# Fitting a nanobody to a MafI immunity protein

A helical surface that mixes oily and charged side chains poses a chemical problem: a binder must cover the nonpolar atoms without cutting charges off from water and leaving them unpaired. Our target, a MafI family immunity protein from Mucilaginibacter myungsuensis, offers such a surface.

Target sequence: MSYVRNTKVVDDQIMRLLIAAEFLGVSGKEVDSFKEYLEYNETEIAFDFVVNRLYNNNIEISPDVYRLICNISGLLALSNSEYDFIRELIRDDNKIPEPVKLGITKLIGSLDQPRPTDMDL

Starting nanobody: QVQLQESGGGSVQAGGSLRLSCVASGSSIWRYVLDWYRQAPGKQRELVAGIDFTDDTNYGDFVKGRFTISRDNAKNTVYLQMDSLKPEDTAVYYCAARDVLNPNNEPDYWGHGTQVTVSS

Predicted complex (target, then binder):
């Protein structure tokens, strides 16, 4: 049996990033093309394309999306600084619609700390 | 916008097998949660099986290991393999797709349905 990498975990996280990117404003056509690289085991290329598309189109991201990018970078064994520039897309007065933020948080789900009791009722 | 079209329904004797297919057009299905639902006359529509973009699957309790959902993203198609069919499986089967970013759990798109009839 040849060496088997745990590619399902990193592929799953990149698919979550692709879906989030589309919701944030990357075109569905581009997202589909990036997904195609994933299908051909070009995992790092798919990741690089979507991150750079977010940056080059100046698309705001949430902290959840940034954490997802950092997690993927770690799974790919990239340097800690390779995608630091994406931080610039997190804006204090962001314009991301609340339903989009909620959907992205739900999509990313298990990457957060254990669910806080949001209300501490 | 996604259009869904089911096929593969029909009549079969109890204990038999059928394989349903649902072909999508208008958009790639890889990003959706894909479901099969069924509705028998006079009953409410109920979830049969679901599969998400990570291939994680779930099934209604009545399935008890008899059905298998799968998909082929290259063919833009989702399948339901139904084995050990029982007369109570008689229903119209619907393919449905949910956008994973929709904050509720209701399907966004529905197929037209395909009839499955299981005779004693």
């Amino acid at each position: 049996m040849s060496y088997v990498r745990n590619t399902k975990v990193v592929d799953d996280q990149i698919m979550r990033l692709l879906i989030a990117a589309e919701f944030l404003g990357v075109s569905g056509k581009e997202v589909d093309s990036f997904k195609e690289y994933l299908e051909y085991n070009e995992t790092e290329i798919a990741f690089d394309f979507v991150v750079n598309r977010l940056y080059n189109n100046n698309i705001e991201i949430s902290p959840d999306v940034y954490r997802l990018i950092c997690n993927i970078s770690g799974l790919l064994a990239l340097s800690n600084s390779e995608y630091d520039f994406i931080r610039e897309l997190i804006r204090d007065d962001n314009k991301i619609p609340e339903p989009v933020k909620l959907g992205i948080t739900k999509l990313i789900g298990s990457l957060d700390q254990p669910r806080p009791t949001d209300m501490d009722l | 916008q996604v259009q869904l079209q089911e096929s593969g329904g029909g009549s079969v004797q109890a204990g038999g097998s059928l394989r349903l297919s649902c072909v999508a057009s208008g958009s790639s299905i890889w990003r959706y949660v894909l479901d099969w639902y069924r509705q028998a006359p006079g009953k409410q529509r109920e979830l049969v099986a679901g599969i998400d973009f990570t291939d994680d699957t779930n099934y209604g309790d009545f399935v008890k290991g008899r059905f298998t959902i799968s998909r082929d993203n290259a063919k833009n198609t989702v399948y339901l393999q139904m084995d050990s069919l029982k007369p109570e499986d008689t229903a119209v089967y619907y393919c449905a797709a949910r956008d994973v970013l929709n904050p509720n759990n209701e399907p966004d798109y529905w197929g037209h349905g395909t009839q499955v009839t299981v005779s004693s």

Numbering runs sequentially along each chain, with no antibody scheme. All structures here are computed, and designs are judged by prediction rather than by measured affinity.

The nanobody starts with three loops on the site. In CDR1, Trp30 lies against the target's Met15, Leu18, Ile19, Val31 and Lys35, while Arg31 forms salt bridges with the target's Glu22 and Asp32. In CDR2, Phe53 meets the target's Met15, Arg16, Ile19 and Leu107. CDR3 reaches the target's Ile19, Phe23, Gly103 and Leu107.

Each variant carries two binder mutations and is compared with the working design, the best so far.

## 1. Thr54 and Asn105

Changing threonine 54 to proline and asparagine 105 to tyrosine has a large negative predicted effect. Thr54 touches the target's Asp12 and makes a backbone hydrogen bond to its Lys8; Asn105 has no lasting contact. Proline may distort CDR2, but the variant cannot be placed reliably, so the cause is uncertain.

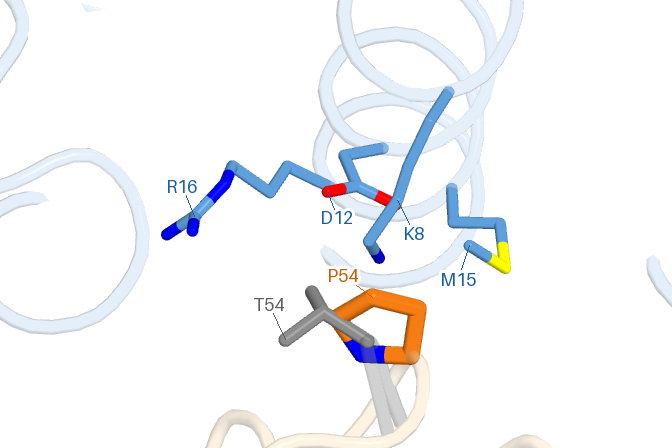
Threonine 54 to proline, overlaid on the earlier pose near the target's Lys8 and Asp12, with the old side chain gray, the new orange and target residues blue. Each close-up shows one of several predicted models, with close polar atoms joined by dashes; the discussion ignores those that don't recur across predictions.

## 2. Arg31 and Asp99

With arginine 31 to asparagine and aspartate 99 to glutamate, the variant comes out far behind in the prediction. No dependable pose emerges. Glutamate lengthens a side chain that touches the target's Phe23, while short, neutral asparagine cannot reproduce arginine's salt bridges, a plausible cost.

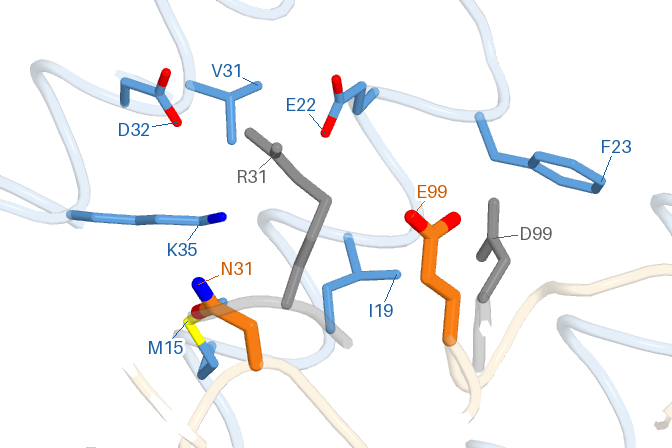
Arginine 31 to asparagine and aspartate 99 to glutamate, with the target's Glu22, Phe23 and Asp32.

## 3. Val100 and Leu101

Valine 100 to alanine, together with leucine 101 to valine, makes the nanobody much more likely to bind, by the model. Val101 keeps leucine's contacts with the target's Phe23, Gly103 and Leu107. Ala100 only grazes the target's Ile19, where valine rested, and its Lys106 and Leu107.

The pose shifts: Arg31 now also lies against the target's Glu22, and the binder's Asn102 gains a backbone hydrogen bond to the target's Lys106, although the binder's Arg98 comes near that same positive charge. Smaller side chains may let CDR3 settle better. Both mutations enter the working design.

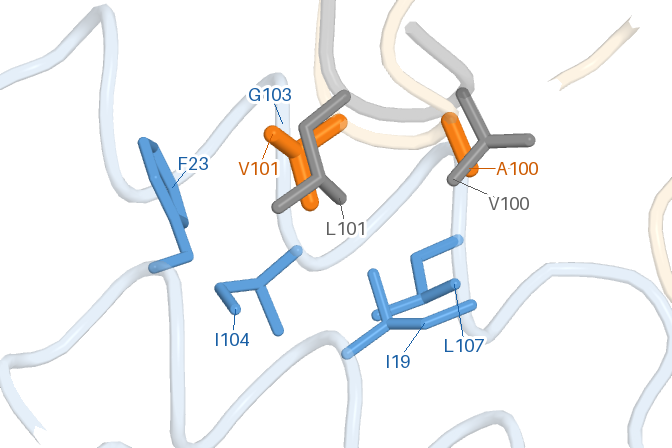
Valine 100 to alanine and leucine 101 to valine, with the target's Ile19, Phe23 and Leu107.

## 4. Ser28 and Val101

The predicted effect of serine 28 to glutamine plus valine 101 to isoleucine is strongly negative. Ser28 brushes the target's Asp32, and Val101 sits against its Phe23, Gly103 and Leu107. Both replacements add bulk, but without a trustworthy pose, crowding is only a guess.

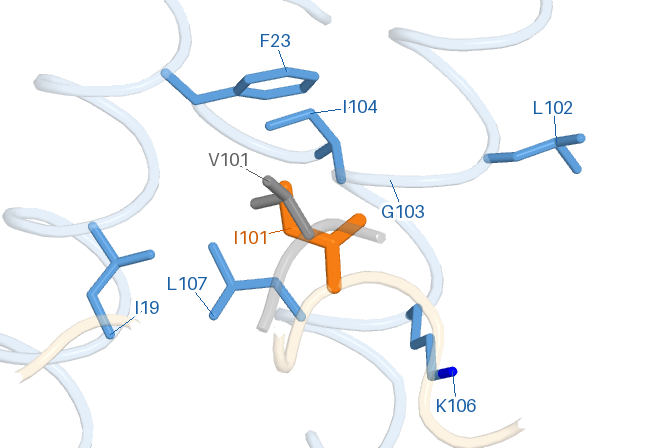
Valine 101 to isoleucine, overlaid on the earlier pose near the target's Phe23 and Leu107.

## 5. Ser28 and Pro103

Serine 28 to alanine with proline 103 to asparagine falls far behind in the prediction. The model cannot settle on a complex. Alanine removes a hydroxyl near the target's Asp32, and asparagine replaces a rigid ring resting on the target's Leu102; either loss could matter.

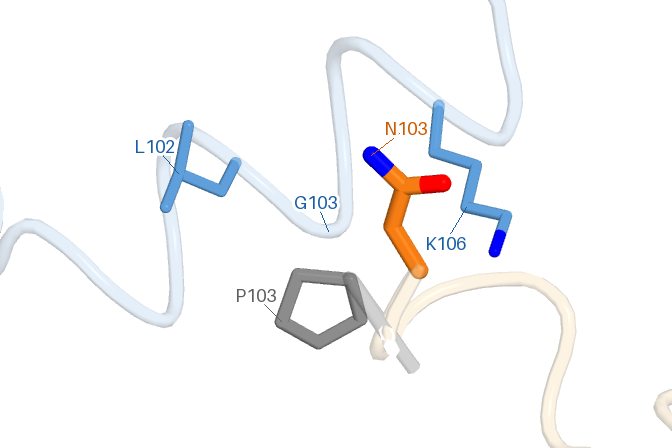
Proline 103 to asparagine, overlaid on the earlier pose near the target's Leu102.

## 6. Arg31 and Pro103

After arginine 31 to isoleucine and proline 103 to valine, binding is far less likely, by the model. Its placement is uncertain too. These oily replacements could in principle touch the target's Ile19 and Leu102, but isoleucine offers no charge to the acids that arginine engages.

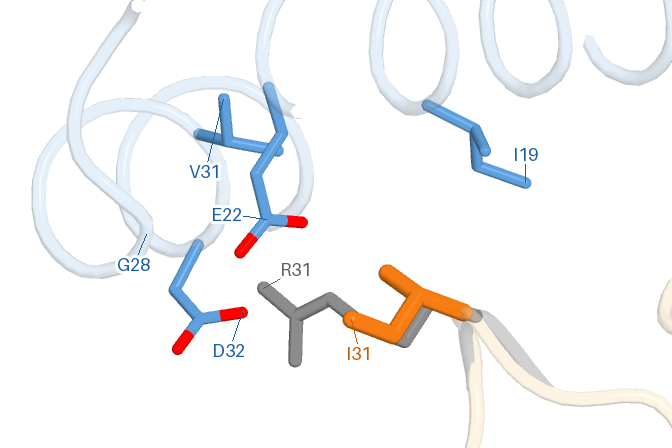
Arginine 31 to isoleucine, overlaid on the earlier pose near the target's Glu22 and Asp32.

## 7. Ser28 and Phe53

Serine 28 to arginine and phenylalanine 53 to tyrosine together have a large negative predicted effect. Arginine might seem to suit the target's Asp32, yet no credible pose results. Tyrosine adds a hydroxyl to a ring lying among the target's Met15, Arg16, Ile19 and Leu107, where burying it could be costly.

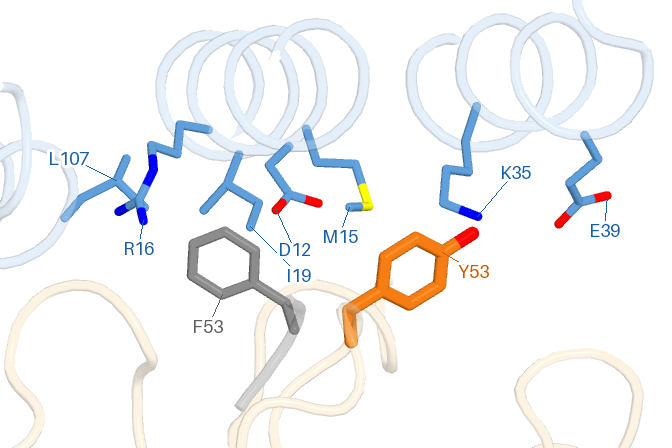
Phenylalanine 53 to tyrosine, overlaid on the earlier pose near the target's Met15, Arg16 and Ile19.

## 8. Asp99 and Asn105

The variant with aspartate 99 to arginine and asparagine 105 to aspartate comes out ahead in the prediction. Binder position 99 makes no consistent contact before or after. At 105, a hydrogen bond to the target's Lys106 becomes a salt bridge, while the binder's Asn102 and Asn104 lose backbone hydrogen bonds to that lysine. Charge pairing plausibly outweighs those losses, though Arg99 may contribute indirectly. Both mutations are carried forward.

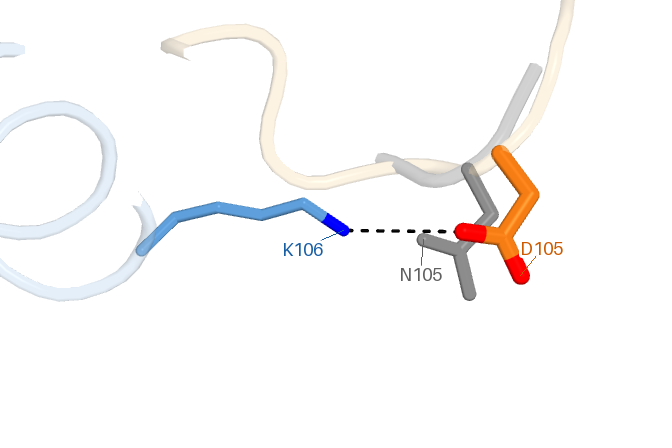
Asparagine 105 to aspartate, with the target's Lys106.

## 9. Arg31 and Asn102

Arginine 31 to serine, paired with asparagine 102 to threonine, leaves the nanobody much less likely to bind, by the model. In a different pose, Ser31 touches the target's Ile19 and hydrogen bonds to its Lys35. Gone are arginine's salt bridges and its hydrogen bond to the target's Gly28 backbone, probably the larger loss. Thr102 gives up only a faint contact with the target's Lys106.

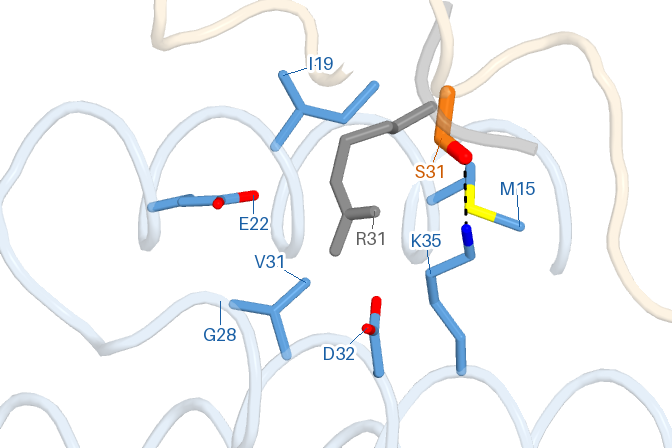
Arginine 31 to serine, with the target's Glu22, Asp32 and Lys35.

## 10. Arg31 and Val101

For arginine 31 to phenylalanine with valine 101 to tryptophan, the predicted effect is sharply negative. The model finds no convincing arrangement. Phenylalanine cannot pair with the target's acids, and tryptophan may be too large for valine's place beside the target's Phe23 and Gly103.

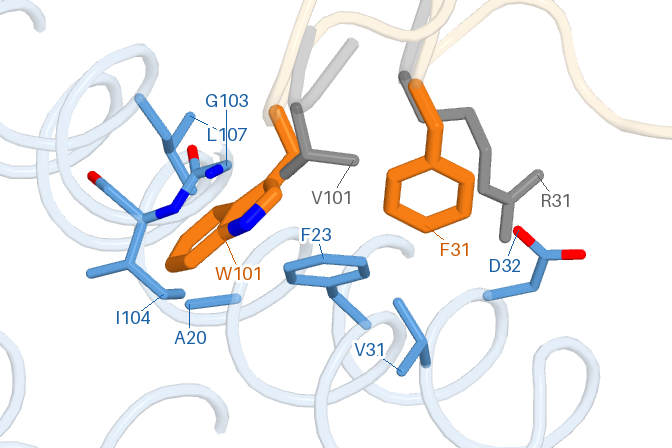
Arginine 31 to phenylalanine and valine 101 to tryptophan, overlaid on the earlier pose near the target's Phe23 and Asp32.

## 11. Asp52 and Asp105

Aspartate 52 to valine and aspartate 105 to arginine put the variant far behind in the prediction. Asp52, in CDR2, has no regular target contact, whereas Asp105 pairs with the target's Lys106. Arginine would turn that attraction into repulsion, although no reliable pose shows this.

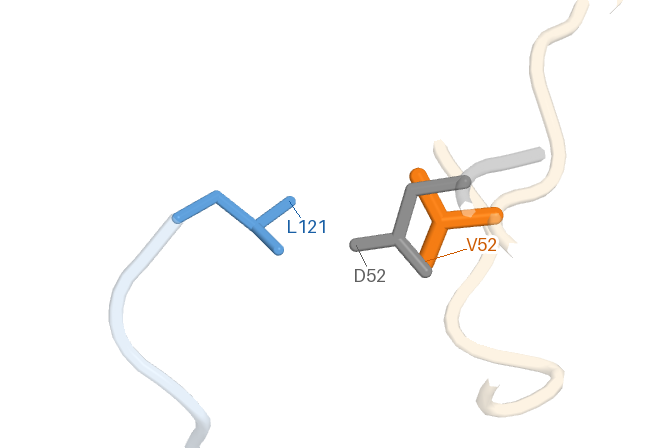
Aspartate 52 to valine, overlaid on the earlier pose near the target's Leu121.

## 12. Arg31 and Asp56

By the model, arginine 31 to phenylalanine plus aspartate 56 to asparagine makes binding far less likely. The pose changes, and Phe31 lies against the target's Met15, Leu18, Ile19, Val31 and Lys35, the patch Trp30 covers in the working design. Asn56 skims the target's Lys106, where aspartate had no stable contact. The ring's nonpolar contacts apparently cannot make up for arginine's salt bridges.

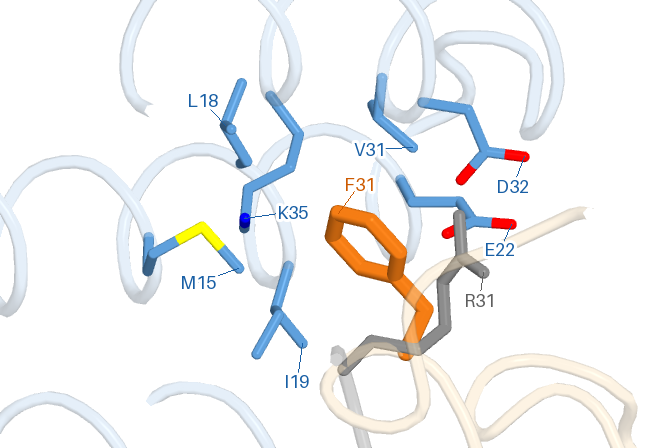
Arginine 31 to phenylalanine, with the target's Met15, Leu18, Ile19 and Lys35.

## 13. Thr54 and Asp105

Combining threonine 54 to alanine with aspartate 105 to lysine has a strongly negative predicted effect. The complex is left undefined. Alanine offers less surface to the target's Asp12, and lysine would face a like charge in the target's Lys106.

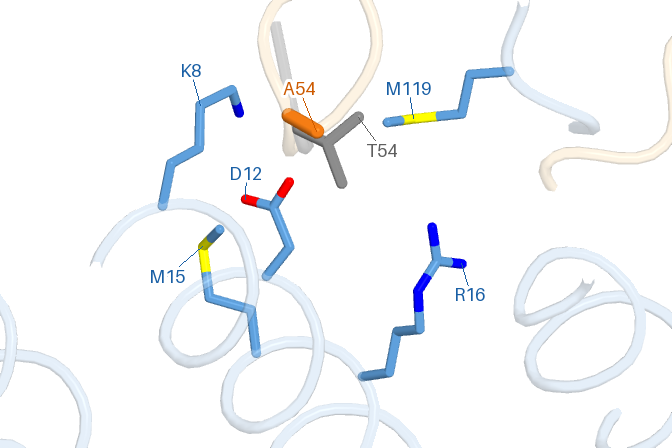
Threonine 54 to alanine, overlaid on the earlier pose near the target's Lys8 and Asp12.

## 14. Val101 and Pro103

With valine 101 to isoleucine and proline 103 to threonine, the variant comes out behind in the prediction. Ile101 keeps valine's partners, Thr103 rests on the target's Leu102, which proline here only grazes, and the binder's Asn102 regains its backbone hydrogen bond to the target's Lys106. These contacts do not explain the decline; lost loop rigidity is one possibility.

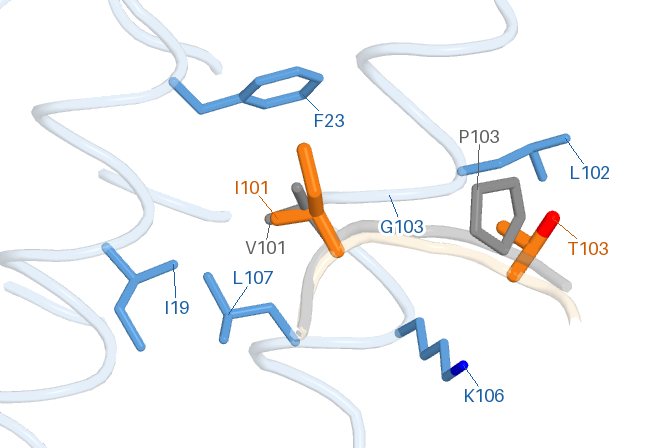
Valine 101 to isoleucine and proline 103 to threonine, with the target's Phe23, Leu102 and Leu107.

## 15. Val33 and Arg98

Valine 33 to asparagine with arginine 98 to isoleucine is more likely to bind, by the model. Neither new residue holds a contact with the target, nor does Val33 in CDR1. Arg98, however, sits near the target's Lys106, so removing its charge may relieve repulsion. The effects cannot be separated, and both mutations join the working design.

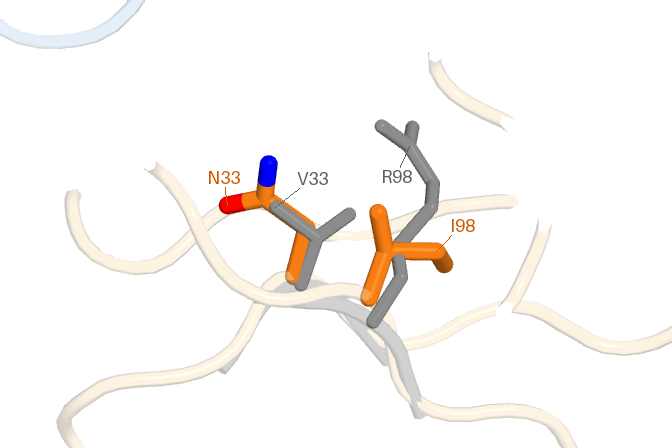
Valine 33 to asparagine and arginine 98 to isoleucine, with no target residue close enough to draw.

## 16. Trp30 and Ala100

The predicted effect of tryptophan 30 to glutamate and alanine 100 to histidine is large and negative. No pose can be trusted. Tryptophan covers a broad, mostly nonpolar patch and hydrogen bonds to the target's Asp32; glutamate would bring an acid there. Histidine may also crowd the target's Ile19, which alanine now touches.

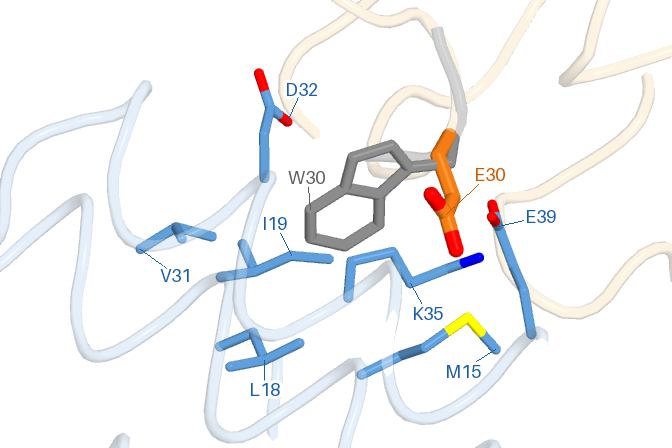
Tryptophan 30 to glutamate, overlaid on the earlier pose near the target's Met15, Ile19 and Asp32.

## 17. Ser28 and Ala100

Serine 28 to glutamate, alongside alanine 100 to methionine, lands far behind in the prediction. Serine's hydrogen bond to the target's Asp32 gives way to a close approach of like charges. Met100 reaches the target's Leu107 as well as its Ile19, but the binder's Phe53 loses contact with that leucine. Repulsion and crowding may both contribute.

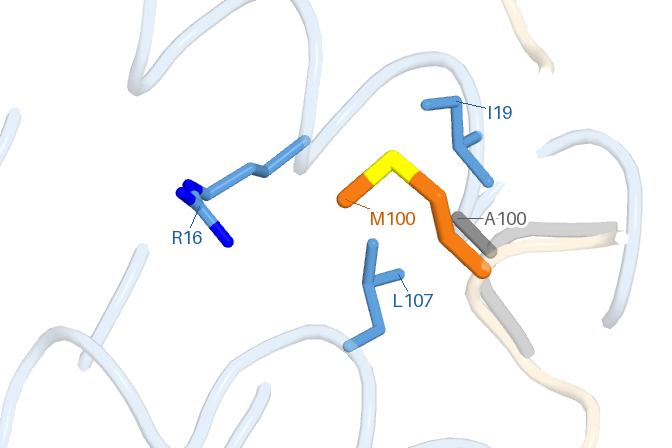
Alanine 100 to methionine, with the target's Arg16, Ile19 and Leu107.

## 18. Ser28 and Asp105

Serine 28 to phenylalanine and aspartate 105 to lysine make binding much less likely, by the model. The variant cannot be positioned with confidence. Chemically, it forfeits both the hydrogen bond to the target's Asp32 and the salt bridge to its Lys106.

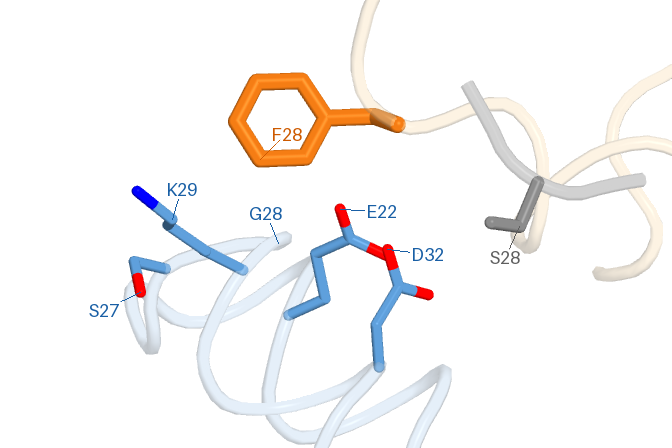
Serine 28 to phenylalanine, overlaid on the earlier pose near the target's Asp32.

## What this target wants

The best design is variant 15, which carries Asn33, Ile98, Arg99, Ala100, Val101 and Asp105. It comes out far ahead of the start in the prediction, with a confidently modelled interface.

Final nanobody: QVQLQESGGGSVQAGGSLRLSCVASGSSIWRYNLDWYRQAPGKQRELVAGIDFTDDTNYGDFVKGRFTISRDNAKNTVYLQMDSLKPEDTAVYYCAAIRAVNPNDEPDYWGHGTQVTVSS

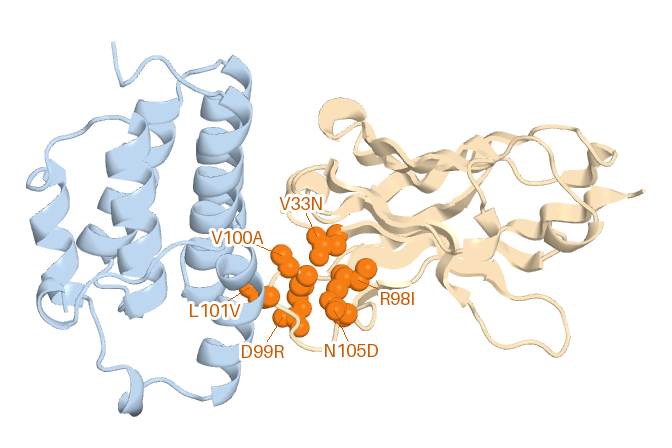
The final complex, target pale blue and binder pale orange, with side chains that differ from the start as orange spheres.

Because mutations come in pairs, preferences at single positions are inferences. The predictions favor aromatic side chains, Trp30 and Phe53, over the target's Met15 and Ile19, with small nonpolar Ala100 and Val101 against its Ile19, Phe23 and Leu107. They also favor keeping Ser28 by the target's Asp32, Thr54 by its Lys8 and Asp12, and Pro103 by its Leu102.

Around this nonpolar center, they favor complementary charges: Arg31 for the target's Glu22 and Asp32, and Asp105 for its Lys106. They argue against removing the charge at binder position 31, adding bulk at 100 or 101, and placing an acid near the target's Asp32 or a positive charge beside its Lys106.